Q: What surface does this 68-residue minibinder cover on its target, a bacterial STAS/SEC14 domain-containing protein?

Target: MSLNREWRHGEQQAWFEAPDILWARFRGAITLETSVWSCGVYREMADAQRFYLAADITDSHLSPESRRYLVDHAQAGWFLGVVYIGAAMEQKATTKSLMVGAMLSGGMRLDTAYVDSAEEARAWIARHREAAARTG

Starting binder: PPLSPESDEGLYELAQEIFEDLEENPDNPFVREEYREFAKEIVAFVRRSRASERTREKLREILELLES

Predicted structure:
């Protein structure tokens, strides 16, 4: 039994922060194998609860195969919201395309944000939590 | 199956962001190529989805910008 919820795949890592944030750090070329791994992490977390994904994608890029895998397999219903940290303009284009696919596949709203730091990600998540609690 | 009003609104808002990205970066070939790659997949999906007419129209406007 482990009380630590951390996952690693090469230089990529993810860790859970209670009550509902999954942090992820991606670096460099993101291969198909990495996308399969990351969806596995998201699915494992989603089996327990929906969660916020706070993904640091600084200096990373998706291969075409990775992009297609995420389009085909990521589900909006896994997430309460998604915050991307450190996205360059090209990565914003890629990730917005992914979010369109996730919402179409899942048939539900998925709020996203682009920020420059973990502190900003926390602030956005806090505001989103408060708004969601007020509307039900 | 039709999108809920909330899901359709979320999709519309994201499509609006993509449209704005293209308008703000008209000469960035990397941005345009990224959106073009996913546009091929999204067009087929949208044609069979029950997205609202205004959302479908926004997606068509994105495709027109990419083809211009």
């Amino acid at each position: 039994m482990s009380l630590n919820r951390e996952w690693r795949h090469g230089e990529q890592q993810a860790w859970f922060e209670a009550p509902d944030i999954l942090w992820a750090r991606f670096r460099g070329a993101i291969t198909l194998e990495t996308s399969v791994w990351s969806c596995g992490v998201y699915r494992e977390m989603a089996d327990a609860q929906r969660f916020y994904l706070a993904a640091d994608i600084t200096d990373s890029h998706l291969s075409p195969e990775s992009r297609r895998y995420l389009v085909d397999h990521a589900q909006a219903g896994w997430f309460l919201g998604v915050v991307y940290i450190g996205a360059a303009m090209e990565q914003k284009a890629t990730t917005k395309s992914l979010m369109v696919g996730a919402m179409l596949s899942g048939g539900m709203r998925l709020d996203t944000a682009y920020v420059d730091s973990a502190e900003e990600a926390r602030a956005w998540i806090a505001r989103h939590r408060e708004a969601a609690a007020r509307t039900g | 199956p039709p999108l809920s009003p909330e899901s359709d609104e979320g999709l519309y808002e994201l499509a609006q962001e993509i449209f704005e990205d293209l308008e703000e970066n008209p000469d960035n070939p990397f941005v345009r190529e990224e959106y073009r790659e996913f546009a091929k997949e999204i067009v087929a999906f949208v044609r069979r989805s029950r997205a609202s007419e205004r959302t479908r129209e926004k997606l068509r406007e994105i495709l027109e910008l990419l083809e211009s």

A: Two binder helices lie across a mostly helical patch. The target's Met99, Val100, Met103 and Leu104 form a hydrophobic stretch, with the charged Arg67, Glu90 and Lys96 nearby and a loop from Gly107 to Arg109 at one end. All structures and binding outcomes here are computed predictions, not assay measurements.

Q: The binder's Asp21, in the first helix, forms a salt bridge with the target's Lys96. How does Asp21→Ala affect complex formation?

A: Complex formation is predicted to be disfavoured, and no reliable pose emerges. Alanine cannot pair with lysine, which suggests that the charge matters. The starting binder remains the parent sequence, the best design so far.

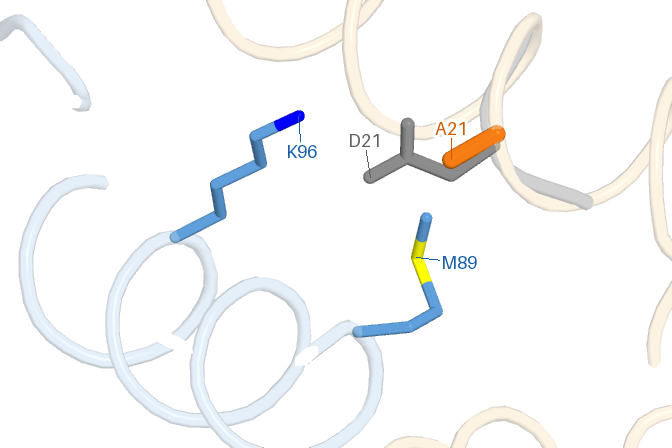
Asp21→Ala overlaid on the parent's pose near Met89 and Lys96, with the old side chain gray, the new one orange and target residues blue. Dashes in these pictures mark polar contacts in a single prediction; the text counts only contacts that most of the models share.

Q: Leu3, in the binder's opening loop, rests on the target's Gly107. Is Leu3→Ile a gain, a loss or a wash?

A: A predicted wash, so the parent stays. Isoleucine makes no lasting target contact, implying that this packing contributes little.

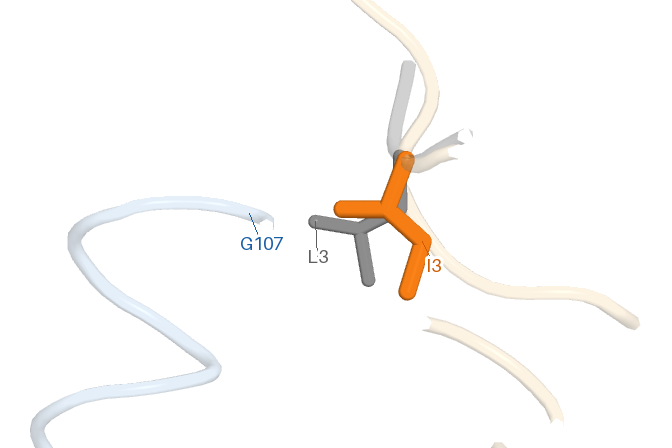
Leu3→Ile beside the target's Gly107.

Q: Phe30, in the binder's second helix, lies against the target's Glu90. Is my colleague right that Phe30→Val binds more poorly than the parent?

A: No, predicted binding is comparable, and Phe30 stays. The smaller valine still reaches Glu90, so the ring seems dispensable.

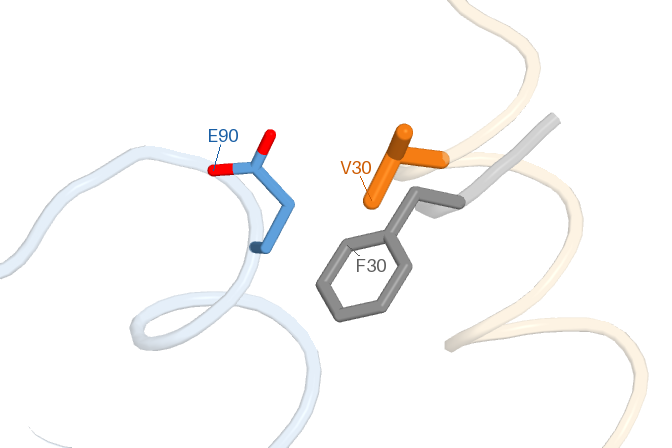
Phe30→Val beside the target's Glu90.

Q: Further along that helix, Glu34 forms a salt bridge with the target's Arg67 and a hydrogen bond with its Thr94. How would you categorise Glu34→Asp?

A: Affinity-reducing in the prediction, with an uncertain pose, so it is dropped. Aspartate keeps the charge but is one carbon shorter, so reach may matter here.

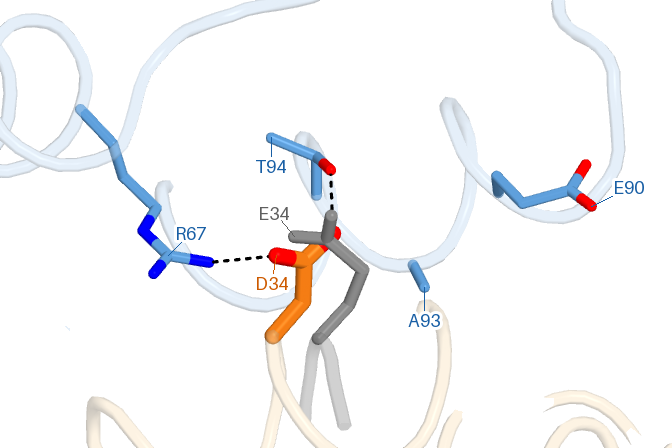
Glu34→Asp among the target's Arg67, Glu90, Ala93 and Thr94.

Q: In the first helix, Glu17 lies against the target's Lys96 and pairs with its charge. Does Glu17→Asp sacrifice binding strength?

A: No, predicted strength is about preserved, and the parent is unchanged. Keeping the negative charge may suffice, though the pose is too uncertain to tell.

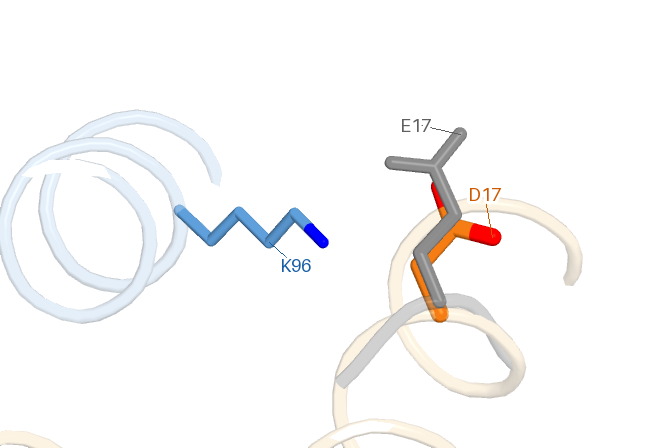
Glu17→Asp beside the target's Lys96.

Q: Back to the binder's Phe30, against the target's Glu90. What is the likely effect of Phe30→Tyr?

A: Likely no real change, so it is not kept. Tyrosine also rests on Glu90, and its hydroxyl finds no predicted hydrogen bond with the target.

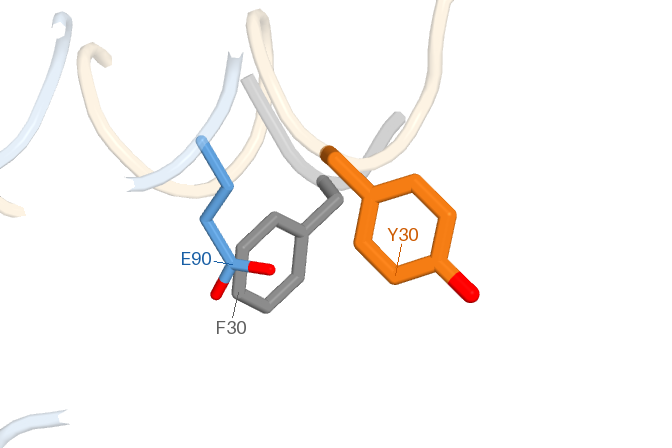
Phe30→Tyr beside the target's Glu90.

Q: At the same contact with Glu90, what do you predict for Phe30→Leu?

A: Complex formation is predicted to be essentially unaffected, and Phe30 remains. Leucine keeps the contact, and the loss of a salt bridge from the binder's Glu41 to the target's Arg68 has no evident cost. Position 30 appears indifferent to side-chain shape.

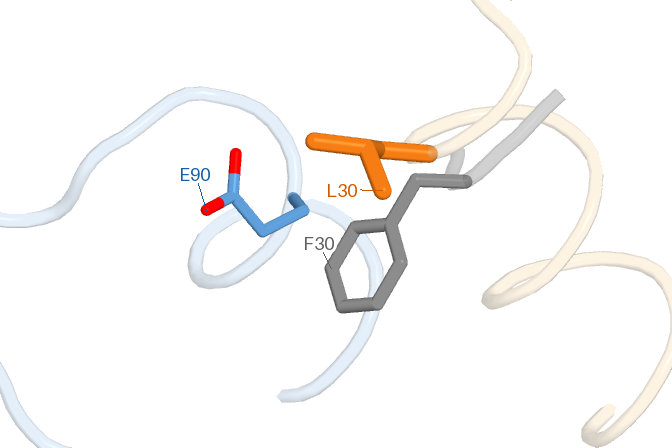
Phe30→Leu beside the target's Glu90.

Q: Glu37, in the binder's second helix, only grazes the target's Arg67. Glu37→Asp: gain, loss or wash?

A: A wash in the prediction, and not adopted. Aspartate packs against Arg67 and forms a salt bridge with it, while the binder's Leu11 loses touch with the target's Val100. A new charge pair need not help, perhaps because both partners must shed water to form it.

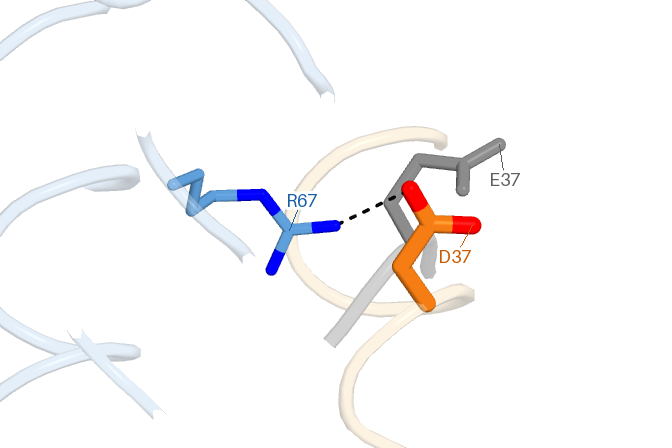
Glu37→Asp beside the target's Arg67.

Q: My colleague thinks Glu37→Ala, at that same glancing contact with Arg67, weakens binding. Is that true?

A: No, it is predicted to bind more strongly and becomes the parent sequence. Alanine merely brushes the target's Arg67 and Arg68, and some first-helix packing disappears, so the contacts do not explain the gain. Alanine's preference for helices might contribute.

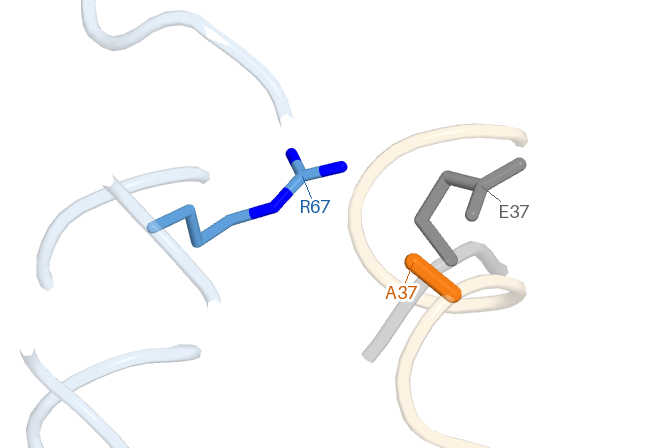
Glu37→Ala beside the target's Arg67.

Q: Gly10, in the binder's first helix, sits just within reach of the target's Met103 and Arg109. Which category fits Gly10→Ala?

A: Predicted to be affinity-reducing, so glycine stays. No dependable pose results, but there may be too little room for even a methyl group.

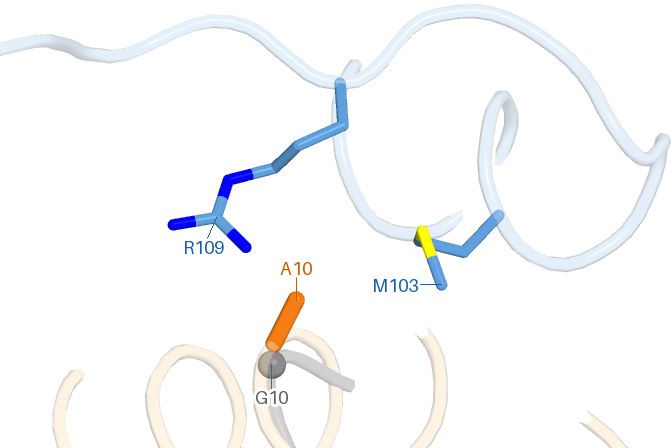
Gly10→Ala near the target's Met103 and Arg109.

Q: Phe38, in the second helix, packs against the target's Val71 and Ser97. Does Phe38→Arg sacrifice strength?

A: No, predicted strength improves greatly, and the mutation joins Ala37 in the parent sequence. Arginine keeps both contacts, reaches the target's Val100 and hydrogen-bonds to Ser97. The backbones of the binder's Glu6 and Glu34 also gain hydrogen bonds, to Arg109 and Ser97 respectively. A long carbon chain with a polar tip probably suits this mixed surface, despite the like charge of the target's Arg68 nearby.

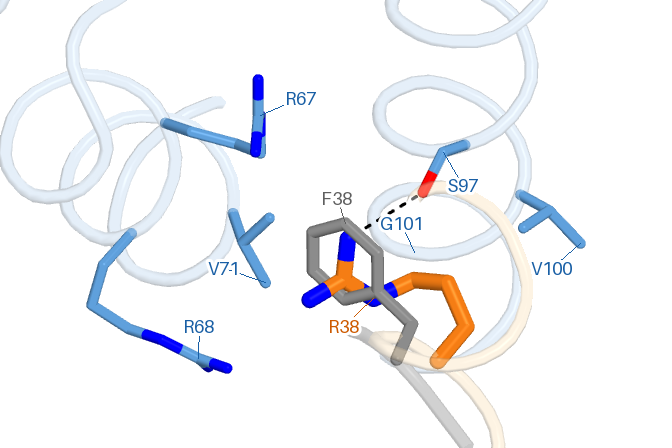
Phe38→Arg among the target's Arg67, Arg68, Val71, Ser97, Val100 and Gly101.

Q: The binder's Glu34 now packs against Arg67, Ala93 and Thr94, alongside its salt bridge and hydrogen bonds. What is the likely effect of Glu34→Ser?

A: Likely a large loss in binding, so it is discarded. Serine keeps only the Ala93 contact and the backbone bond to Ser97. Both packing and side-chain polar bonds vanish, so either could be responsible.

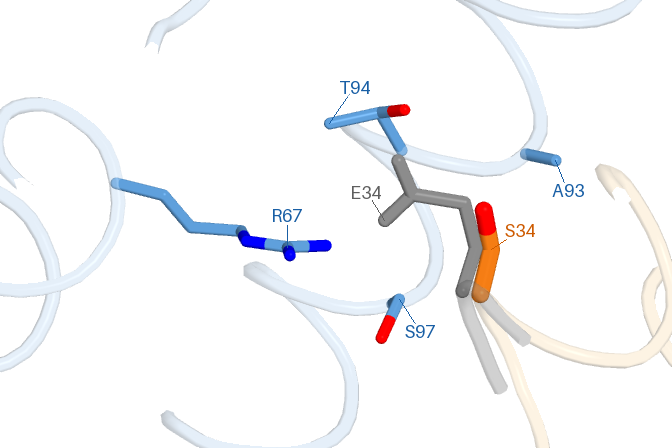
Glu34→Ser among the target's Arg67, Ala93, Thr94 and Ser97.

Q: With Glu34 making those same contacts, what do you predict for Glu34→Ile?

A: Complex formation is predicted to be favoured, and Ile34 enters the parent sequence. Isoleucine gives up the salt bridge and the Thr94 hydrogen bond, but packs against Arg67, Ala93 and Thr94 and keeps the backbone bond. The binder's Val31 also gains contact with the target's Met89. Together with the aspartate and serine trials, this suggests that filling the space matters more than charge.

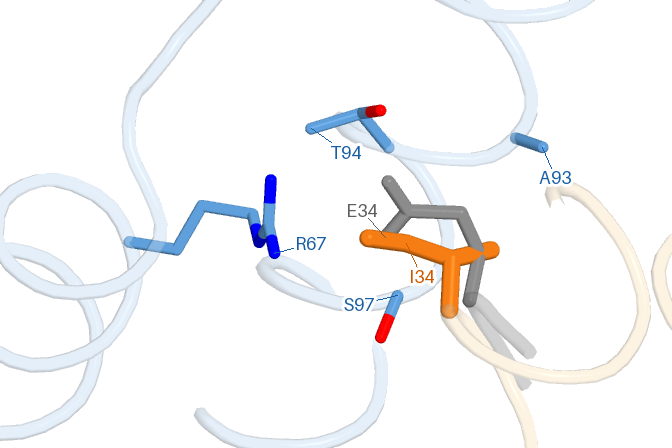
Glu34→Ile among the target's Arg67, Ala93, Thr94 and Ser97.

Q: Ser7, early in the binder's first helix, hydrogen-bonds to the backbone of the target's Gly107. Is Ser7→Val a gain, loss or wash?

A: A predicted loss, so serine stays. Valine touches Gly107 and Met108 but has no hydroxyl, and that packing apparently cannot replace the hydrogen bond.

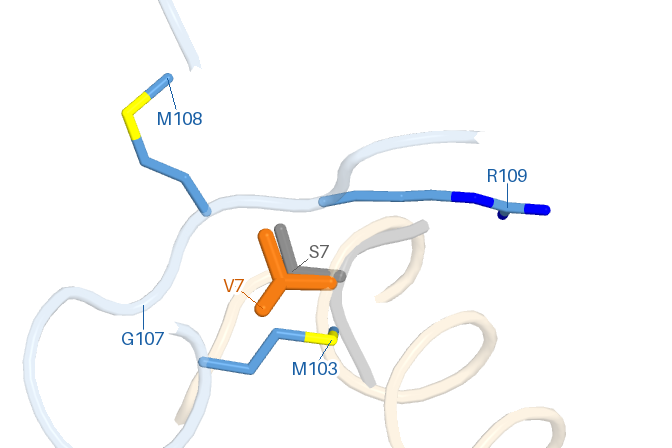
Ser7→Val near the target's Met103, Gly107, Met108 and Arg109.

Q: Gly10 still skims the target's Met103 and Arg109. Is my colleague right that Gly10→Ala, made in the current parent, binds more poorly?

A: Yes, according to the prediction, and glycine is retained again. Alanine presses on Arg109, which loses its salt bridge with the binder's Glu13 and its hydrogen bond with the Glu6 backbone. The methyl group probably crowds the arginine out of position.

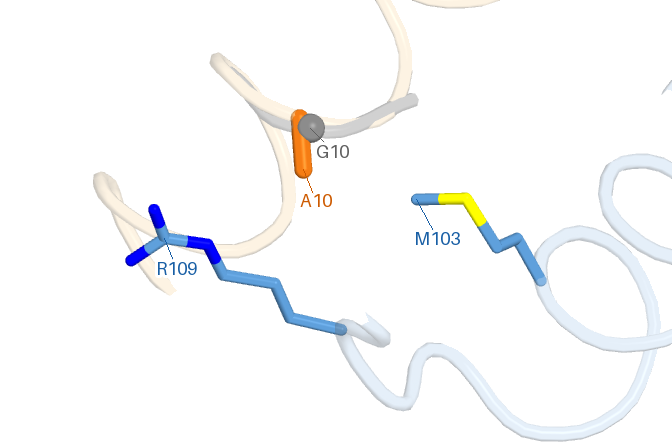
Gly10→Ala in the updated parent, near the target's Met103 and Arg109.

Q: The binder's Glu17 packs against the target's Lys96 and forms a salt bridge with it. How would you categorise Glu17→Arg?

A: Strongly affinity-reducing in the prediction, so it is dropped. The pose is unreliable, but repulsion from Lys96 is plausible and fits the tolerance for aspartate.

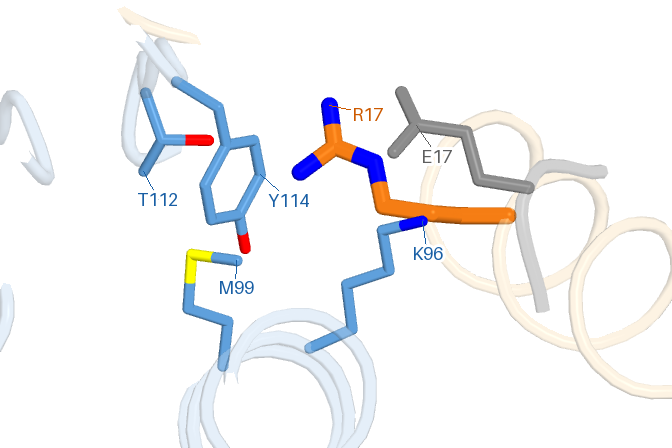
Glu17→Arg overlaid on the parent's pose near the target's Lys96, Met99, Thr112 and Tyr114.

Q: Which design is best overall?

A: The one carrying Glu34→Ile/Glu37→Ala/Phe38→Arg. It is predicted to bind far better than the starting binder, with a confidently modelled interface.

Final binder: PPLSPESDEGLYELAQEIFEDLEENPDNPFVREIYRARAKEIVAFVRRSRASERTREKLREILELLES

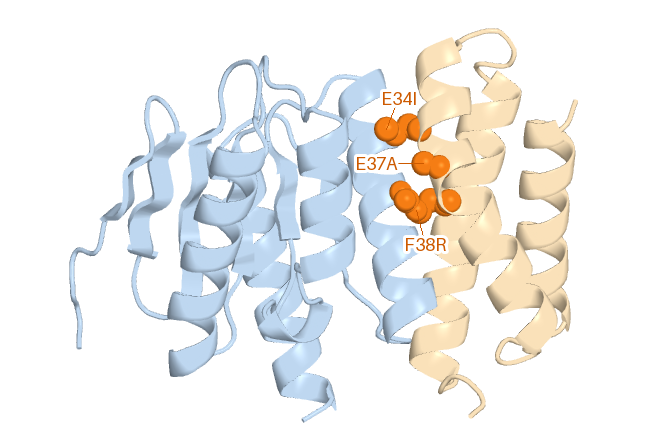
The final complex, with the target pale blue, the binder pale orange and the side chains that differ from the start as orange spheres.

Q: What does this target want from a binder?

A: In the binder's second helix, the predictions favour a bulky hydrophobic residue at 34 against the target's Arg67, Ala93 and Thr94, alanine at 37, and arginine at 38 to bond with Ser97 and pack against Val100. In the first, they favour acidic residues at 17 and 21 facing Lys96, serine at 7 for the Gly107 backbone, and glycine at 10 beside Arg109.

The binder's Leu11, Leu14, Ile18 and Phe45 cover the hydrophobic stretch, though no trial tests them, while positions 3 and 30 tolerate the substitutions tried. The predictions argue against short side chains at 34, added bulk at 10, losing the hydroxyl at 7, removing the charge at 21 and reversing it at 17.